The target was a phosphatase from Gammaproteobacteria incertae sedis.

Target sequence: MTHHFIKNAESVVDGFRSMLDDDVLNAVGEENLGQLQVLIESAITTVVLESMEQVADKIEALGHQVRHDAETYDDNQDLV

Starting minibinder sequence: NEEEEAEEIIEEANTPAEKTRVIIALIIIIVLVRALKKSGNKELLEKAVKKFEKQLEEEAKNNPSMAKAYKKLIKFLKRLAAS

In silico complex, binder last:
């Protein structure tokens, strides 16, 4: 599995670095900032996958409705 | 407990974009506060809490649909910092 949102996570972390003073950033430490980036990338990935599943479900429901409509239209001409 | 409070805040989000913002904010709050508490410098912790609170208040103004979630995030930030 590749990490699809690394640049997005980097951008978020960079934004928070710019918000905080250097003494606060030094106290947090680069290890924790690195962990932050990894967790943020994972969170974005999880929410995007959940959202894609919801869209896929809607597409499947639409496809089912279209097939149902086609079958209903065909009732008077198709006995199978 | 902190896990239950975090879940309640995430439930305030109605869209994937809103949910993403809440989860990112929660992650930042937890990592930042824990790291700064480990450092032992209460002045730096209070400084960081004030800055993040201000940022959340500004985001609430810019995103009224999320104002309730941001208010809960501010409460969570302060509670975690004080614990």
């Amino acid at each position: 599995m590749t990490h699809h949102f690394i640049k997005n996570a980097e951008s978020v972390v960079d934004g928070f670095r710019s918000m905080l003073d250097d003494d606060v950033l030094n106290a947090v430490g680069e290890e924790n900032l690195g962990q932050l980036q990894v967790l943020i990338e994972s969170a974005i990935t999880t929410v995007v996958l959940e959202s894609m599943e919801q869209v896929a479900d809607k597409i499947e429901a639409l496809g089912h409705q279209v097939r149902h409509d086609a079958e209903t239209y065909d009732d008077n001409q198709d006995l199978v | 407990n902190e896990e239950e409070e975090a879940e309640e805040i995430i439930e305030e989000a109605n869209t994937p974009a809103e949910k993403t913002r809440v989860i990112i904010a929660l992650i930042i709050i937890i990592v930042l506060v824990r790291a700064l508490k480990k450092s032992g410098n209460k002045e730096l912790l209070e400084k960081a809490v004030k800055k993040f609170e201000k940022q959340l208040e500004e985001e609430a103004k810019n995103n009224p649909s999320m104002a309730k979630a941001y208010k809960k995030l501010i409460k969570f930030l302060k509670r975690l910092a004080a614990s």

All structures and binding outcomes described here were predicted by computation, not measured.

The first trial changed the binder's Ala48 to Tyr and Gln55 to Glu, and predicted recognition of the target was far poorer than in the starting design. Both positions lay in helix 3, where Ala48 had grazed the target's Val24 and Gln55 had rested against its Met19. The variant could not be placed reliably on the target. Crowding by the ring or repulsion from nearby acidic target residues might have been responsible.

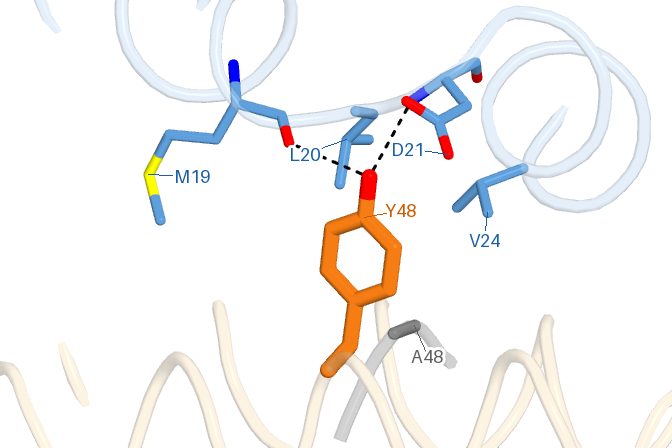
Binder Ala48 to Tyr near the target's Met19, Leu20, Asp21 and Val24, with the old side chain gray, the new one orange and target residues blue. Only one of the repeated predictions is pictured each time, with dashes for its possible hydrogen bonds; only those that persist from model to model count as bonds in the text.

With Lys19 to Glu and Leu36 to Ala in binder helix 2, modelled binding moved sharply downward from the starting design, still the best design so far. Lys19 had lightly contacted the target's Glu50, while Leu36 had nestled against its Val24, Ala27 and Val28. No dependable complex emerged. The pair plausibly brought like charges together and stripped cover from a hydrophobic patch, though the two effects could not be separated.

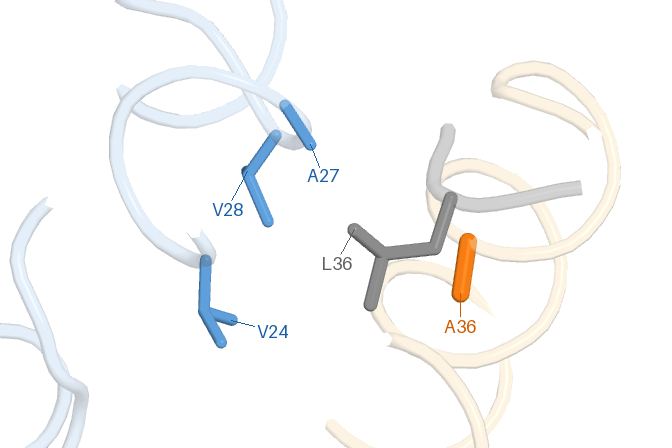
Binder Leu36 to Ala beside the target's Val24, Ala27 and Val28.

Next came Ile28 to Met with Leu36 to Phe, which hurt predicted binding. The binder's Ile28 had lain against the target's Phe16 and Leu36. Both substitutions preserved hydrophobic character, yet the binder's position became uncertain. A rigid ring may have fitted the target's valine and alanine patch less well than leucine did, but neither change was tested alone.

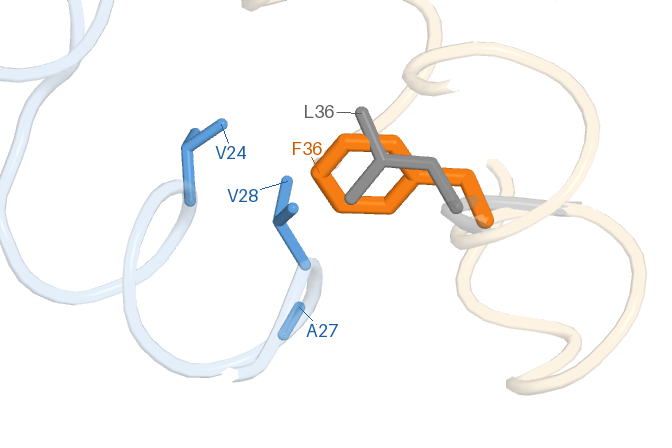
Binder Leu36 to Phe beside the target's Val24, Ala27 and Val28.

When Ile28 to Leu and Leu36 to Ile were applied to the binder, computed binding went down steeply. These substitutions only moved a branch point in each side chain, but no reliable arrangement remained in which to trace the former contacts with the target's Phe16 and Val24. Shape evidently mattered as well as hydrophobicity.

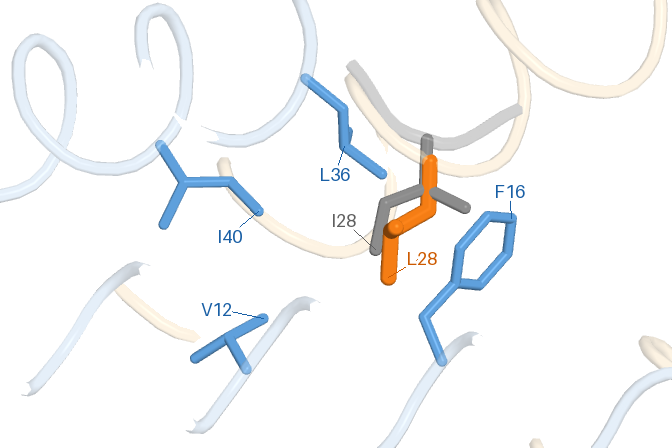
Binder Ile28 to Leu among the target's Val12, Phe16, Leu36 and Ile40.

Predicted affinity following Lys51 to Phe and Gln55 to Arg turned out much lower. The binder's Lys51 had formed a salt bridge with Asp21 in a target loop, and Gln55 had contacted the target's Met19. Phenylalanine could not supply that charge pairing, and the arginine a turn away apparently did not compensate. The binding geometry was left unresolved.

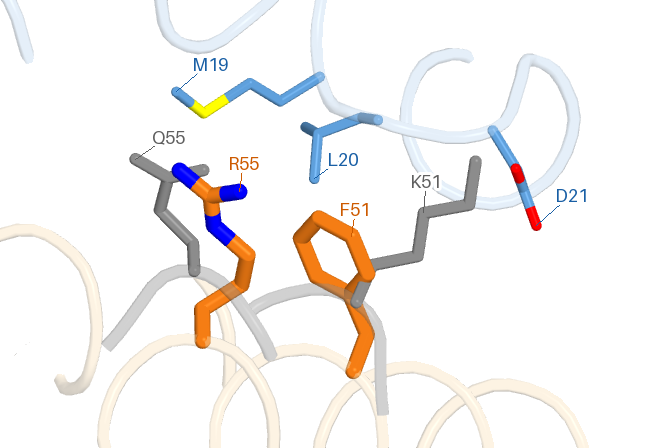
Binder Lys51 to Phe and Gln55 to Arg near the target's Met19, Leu20 and Asp21.

Leu36 to Ile was then modelled alone in the binder, and it appeared to impair binding. The fit against the target's Val24, Ala27 and Val28 gave way to an uncertain placement. Isoleucine branches closer to the backbone and may have covered this patch less well. The loss was smaller than when Ile28 to Leu accompanied it, suggesting that the latter had carried its own cost.

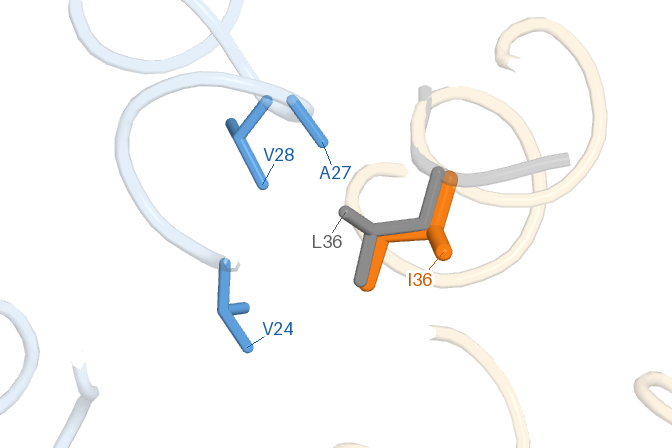
Binder Leu36 to Ile, made alone, beside the target's Val24, Ala27 and Val28.

In the Val31 to Ala variant, predicted recognition was far poorer than in the best design so far. The binder's Val31, in helix 2, had sat against the target's Asn32 and Leu36, and the variant found no trustworthy placement. Removing its methyl groups probably left a gap in the interface. The starting design still stood.

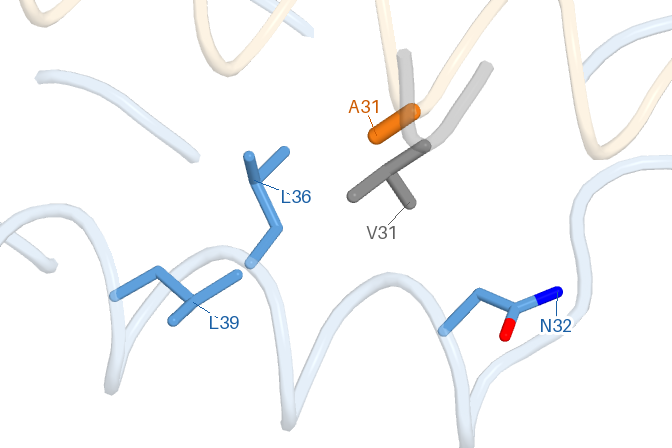
Binder Val31 to Ala near the target's Asn32, Leu36 and Leu39.

After Asn14 to Lys and Ile28 to Met, modelled binding moved upward, and both substitutions were carried forward. Binder position 14, in a loop, made no consistent contact before or after. Met28 kept the contact with the target's Phe16 and reached its Val12 instead of its Leu36. The binder's Ile24 also met Val12, and its Ala48 settled against the target's Val24. Flexible methionine may have suited this hydrophobic surface, although the gain belonged to the pair.

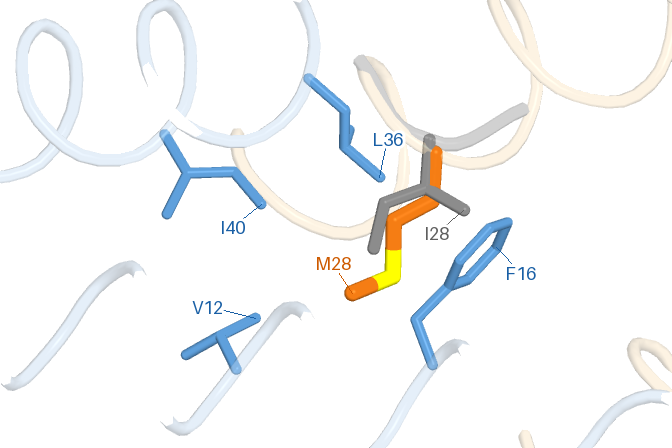
Binder Ile28 to Met among the target's Val12, Phe16, Leu36 and Ile40.

The following trial combined Pro16 to Leu with Thr20 to Trp, which badly hurt predicted binding. Near the start of binder helix 2, Pro16 had contacted the target's Ser51 and Thr20 its Ile44. The new complex could not be defined with confidence. Tryptophan may have been too large, or losing proline may have altered the start of the helix.

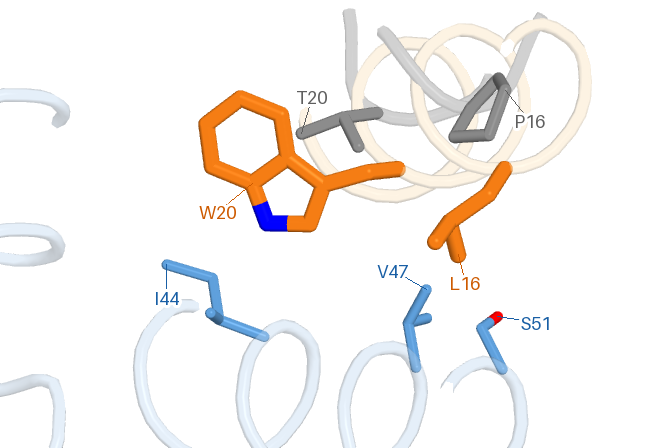
Binder Pro16 to Leu and Thr20 to Trp near the target's Ile44, Val47 and Ser51.

With Leu44 to Ile applied in binder helix 3, computed binding went down. In the best design so far, Leu44 had leaned on the target's Asp23, whereas isoleucine also reached its Val24 and Ala27. The wider contact did not explain the loss, and the substitution was set aside.

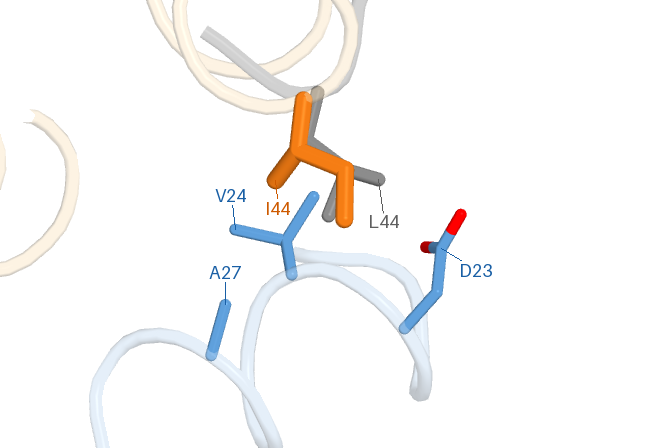
Binder Leu44 to Ile beside the target's Asp23, Val24 and Ala27.

Predicted affinity following Leu44 to Ile together with Ala48 to Gly turned out higher, and this became the best design so far. The binder's Ile44 contacted the target's Asp23 and Val24, while Gly48 only brushed the target's Leu20 and Val24. The binder's Lys47 gained contact with Asp23, and its Lys51 with the target's Met19. Since Ile44 alone had lost ground, glycine made the difference in this setting, perhaps by letting helix 3 sit closer.

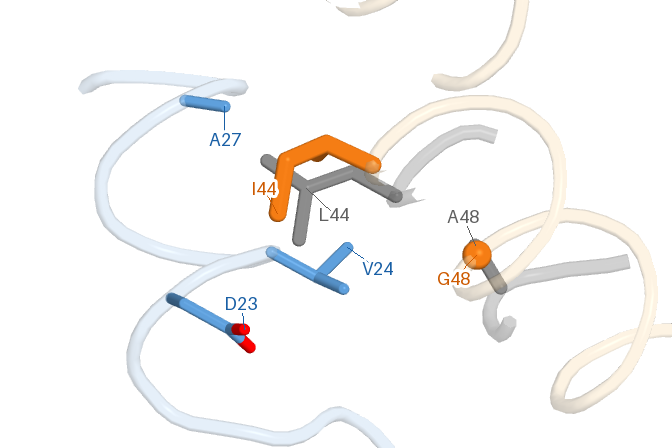
Binder Leu44 to Ile and Ala48 to Gly near the target's Asp23, Val24 and Ala27.

The next substitution modelled was Ile44 to Asn, and it appeared to impair binding. Asparagine touched the target's Val24 and Ala27 but left its Asp23. The binder's Lys47 also lost contact with Asp21 and Asp23, including its salt bridge to Asp21. The smaller, polar residue seemed to disturb the neighboring charge pairing.

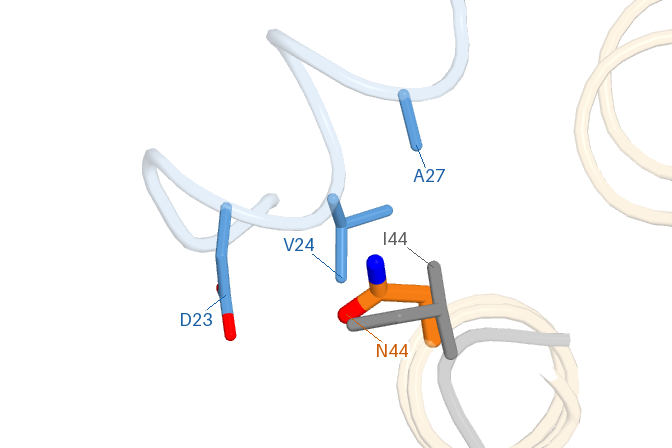
Binder Ile44 to Asn beside the target's Asp23, Val24 and Ala27.

In the Lys19 to Tyr variant, predicted recognition was poorer. By this stage the binder's Lys19 had formed a salt bridge with the target's Glu50. Tyrosine lay against the target's Val47 and Met52 instead, and that nonpolar contact apparently did not repay the lost charge pair.

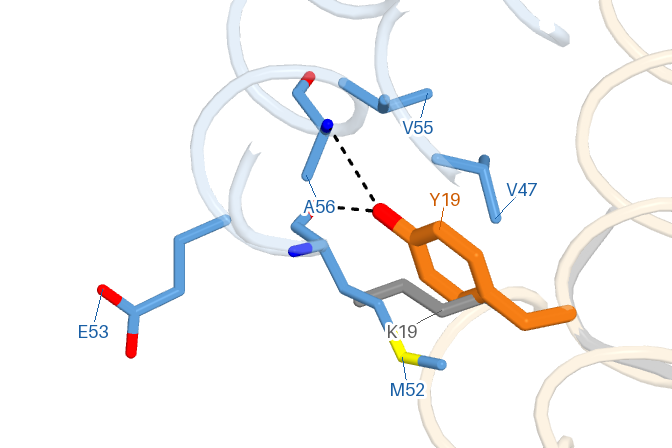
Binder Lys19 to Tyr, with the old binder laid onto the new pose, near the target's Val47, Met52, Glu53, Val55 and Ala56.

After Lys51 to Val, modelled binding moved downward from the best design so far. The binder's lysine had lain along the target's Met19 and Leu20 while pairing with its Asp21. Valine retained only the Met19 contact. The position seemed to need both a long hydrocarbon stem and a positive tip.

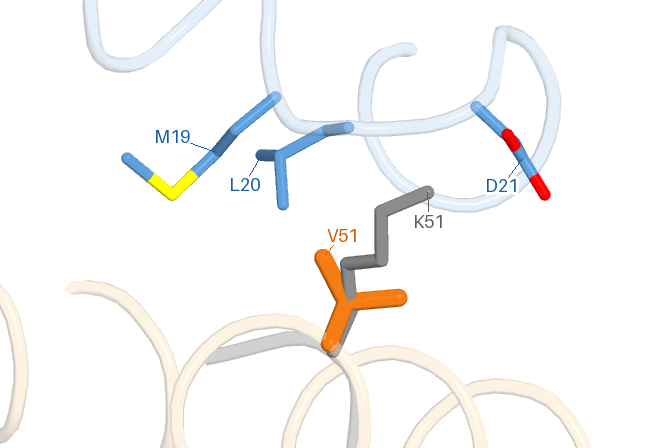
Binder Lys51 to Val beside the target's Met19, Leu20 and Asp21.

Then came Thr20 to Leu, which helped predicted binding and was carried forward. The binder's threonine now only skimmed the target's Ile44 and Val47, whereas leucine fitted against both and reached Ala43. A longer, nonpolar side chain probably covered this hydrophobic helix face better, without the bulk of the tryptophan tried earlier alongside Pro16 to Leu.

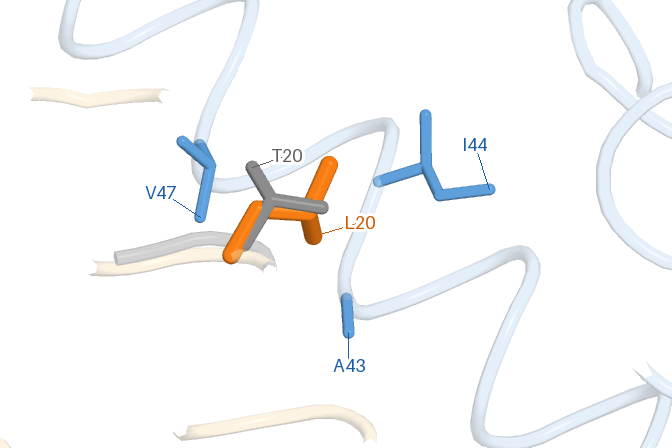
Binder Thr20 to Leu beside the target's Ala43, Ile44 and Val47.

When Gly48 to Leu was applied to this new best design, computed binding fell steeply. The binder's Leu48 pressed on the target's Leu20, which glycine had merely brushed, and contacts shifted elsewhere. Binder Met28 met target Leu36, binder Leu32 met target Val28, and binder Lys51 formed a hydrogen bond to the backbone of target Met19. However, the binder's Val31, Ala35 and Leu36 lost their respective contacts with the target's Asn32, Val28 and Val24. The added bulk appeared to have shifted the binder out of its fit.

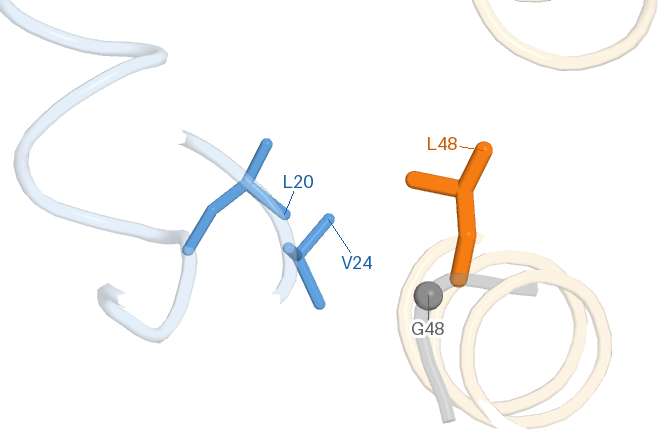
Binder Gly48 to Leu beside the target's Leu20 and Val24.

Predicted affinity following Gly48 to Ser turned out much lower. Serine only grazed the target's Val24, and the binder's Lys47 lost its close fit against the target's Asp21, Asp23 and Val24. Even a small side chain seemed disruptive here, perhaps more so because it placed a hydroxyl beside a nonpolar surface.

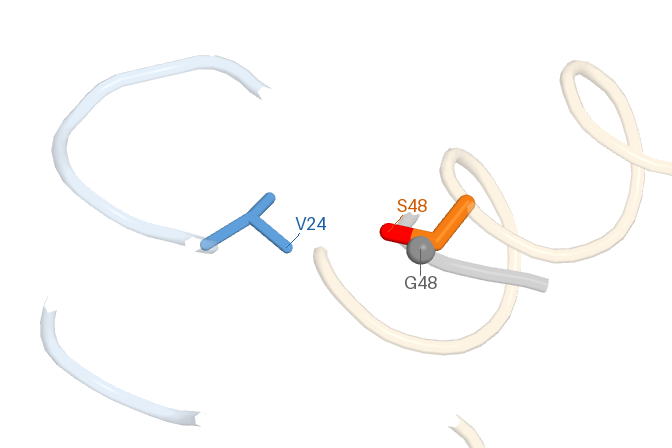
Binder Gly48 to Ser beside the target's Val24.

Leu32 to Tyr was modelled with Gly48 to Arg, and the pair appeared to impair binding severely. The binder's Leu32, in helix 2, had rested against the target's Phe16, and Gly48 had lain close to its Leu20 and Val24. No credible complex was obtained. Arginine fitted the pattern of crowding at position 48, leaving the effect of tyrosine unknown.

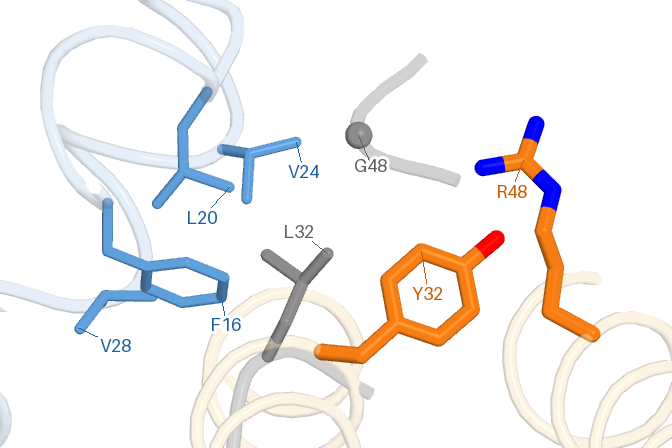
Binder Leu32 to Tyr and Gly48 to Arg near the target's Phe16, Leu20, Val24 and Val28.

The best design overall carried Asn14 to Lys, Thr20 to Leu, Ile28 to Met, Leu44 to Ile and Ala48 to Gly. It was predicted to bind far better than the starting design, with a confidently modelled interface.

Final sequence: NEEEEAEEIIEEAKTPAEKLRVIIALIMIIVLVRALKKSGNKEILEKGVKKFEKQLEEEAKNNPSMAKAYKKLIKFLKRLAAS

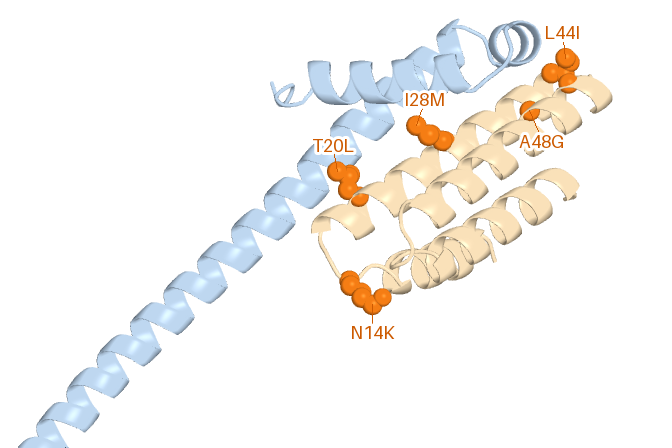
The whole final complex, with the target pale blue, the binder pale orange and the side chains that differ from the start shown as orange spheres.

For this target, the predictions favored closely fitted nonpolar side chains along binder helix 2: Leu20 against the target's Ala43, Ile44 and Val47, Met28 and Leu32 against its Phe16, Val31 against its Asn32 and Leu36, and the binder's Leu36 against its Val24, Ala27 and Val28. Binder Ile24 and Ile27 covered the target's Ile40 and Leu39, though neither was varied. Lysines matched the target's acidic residues, with Lys19 paired to Glu50, Lys47 to Asp21 and Asp23, and Lys51 to Asp21. In helix 3, Ile44 was favored only in company with Gly48, which left room for the target's Leu20 and Val24. The predictions argued against replacing that glycine, removing the charge at binder positions 19 or 51, putting asparagine at 44, shrinking Val31, or reshaping the binder's Leu36.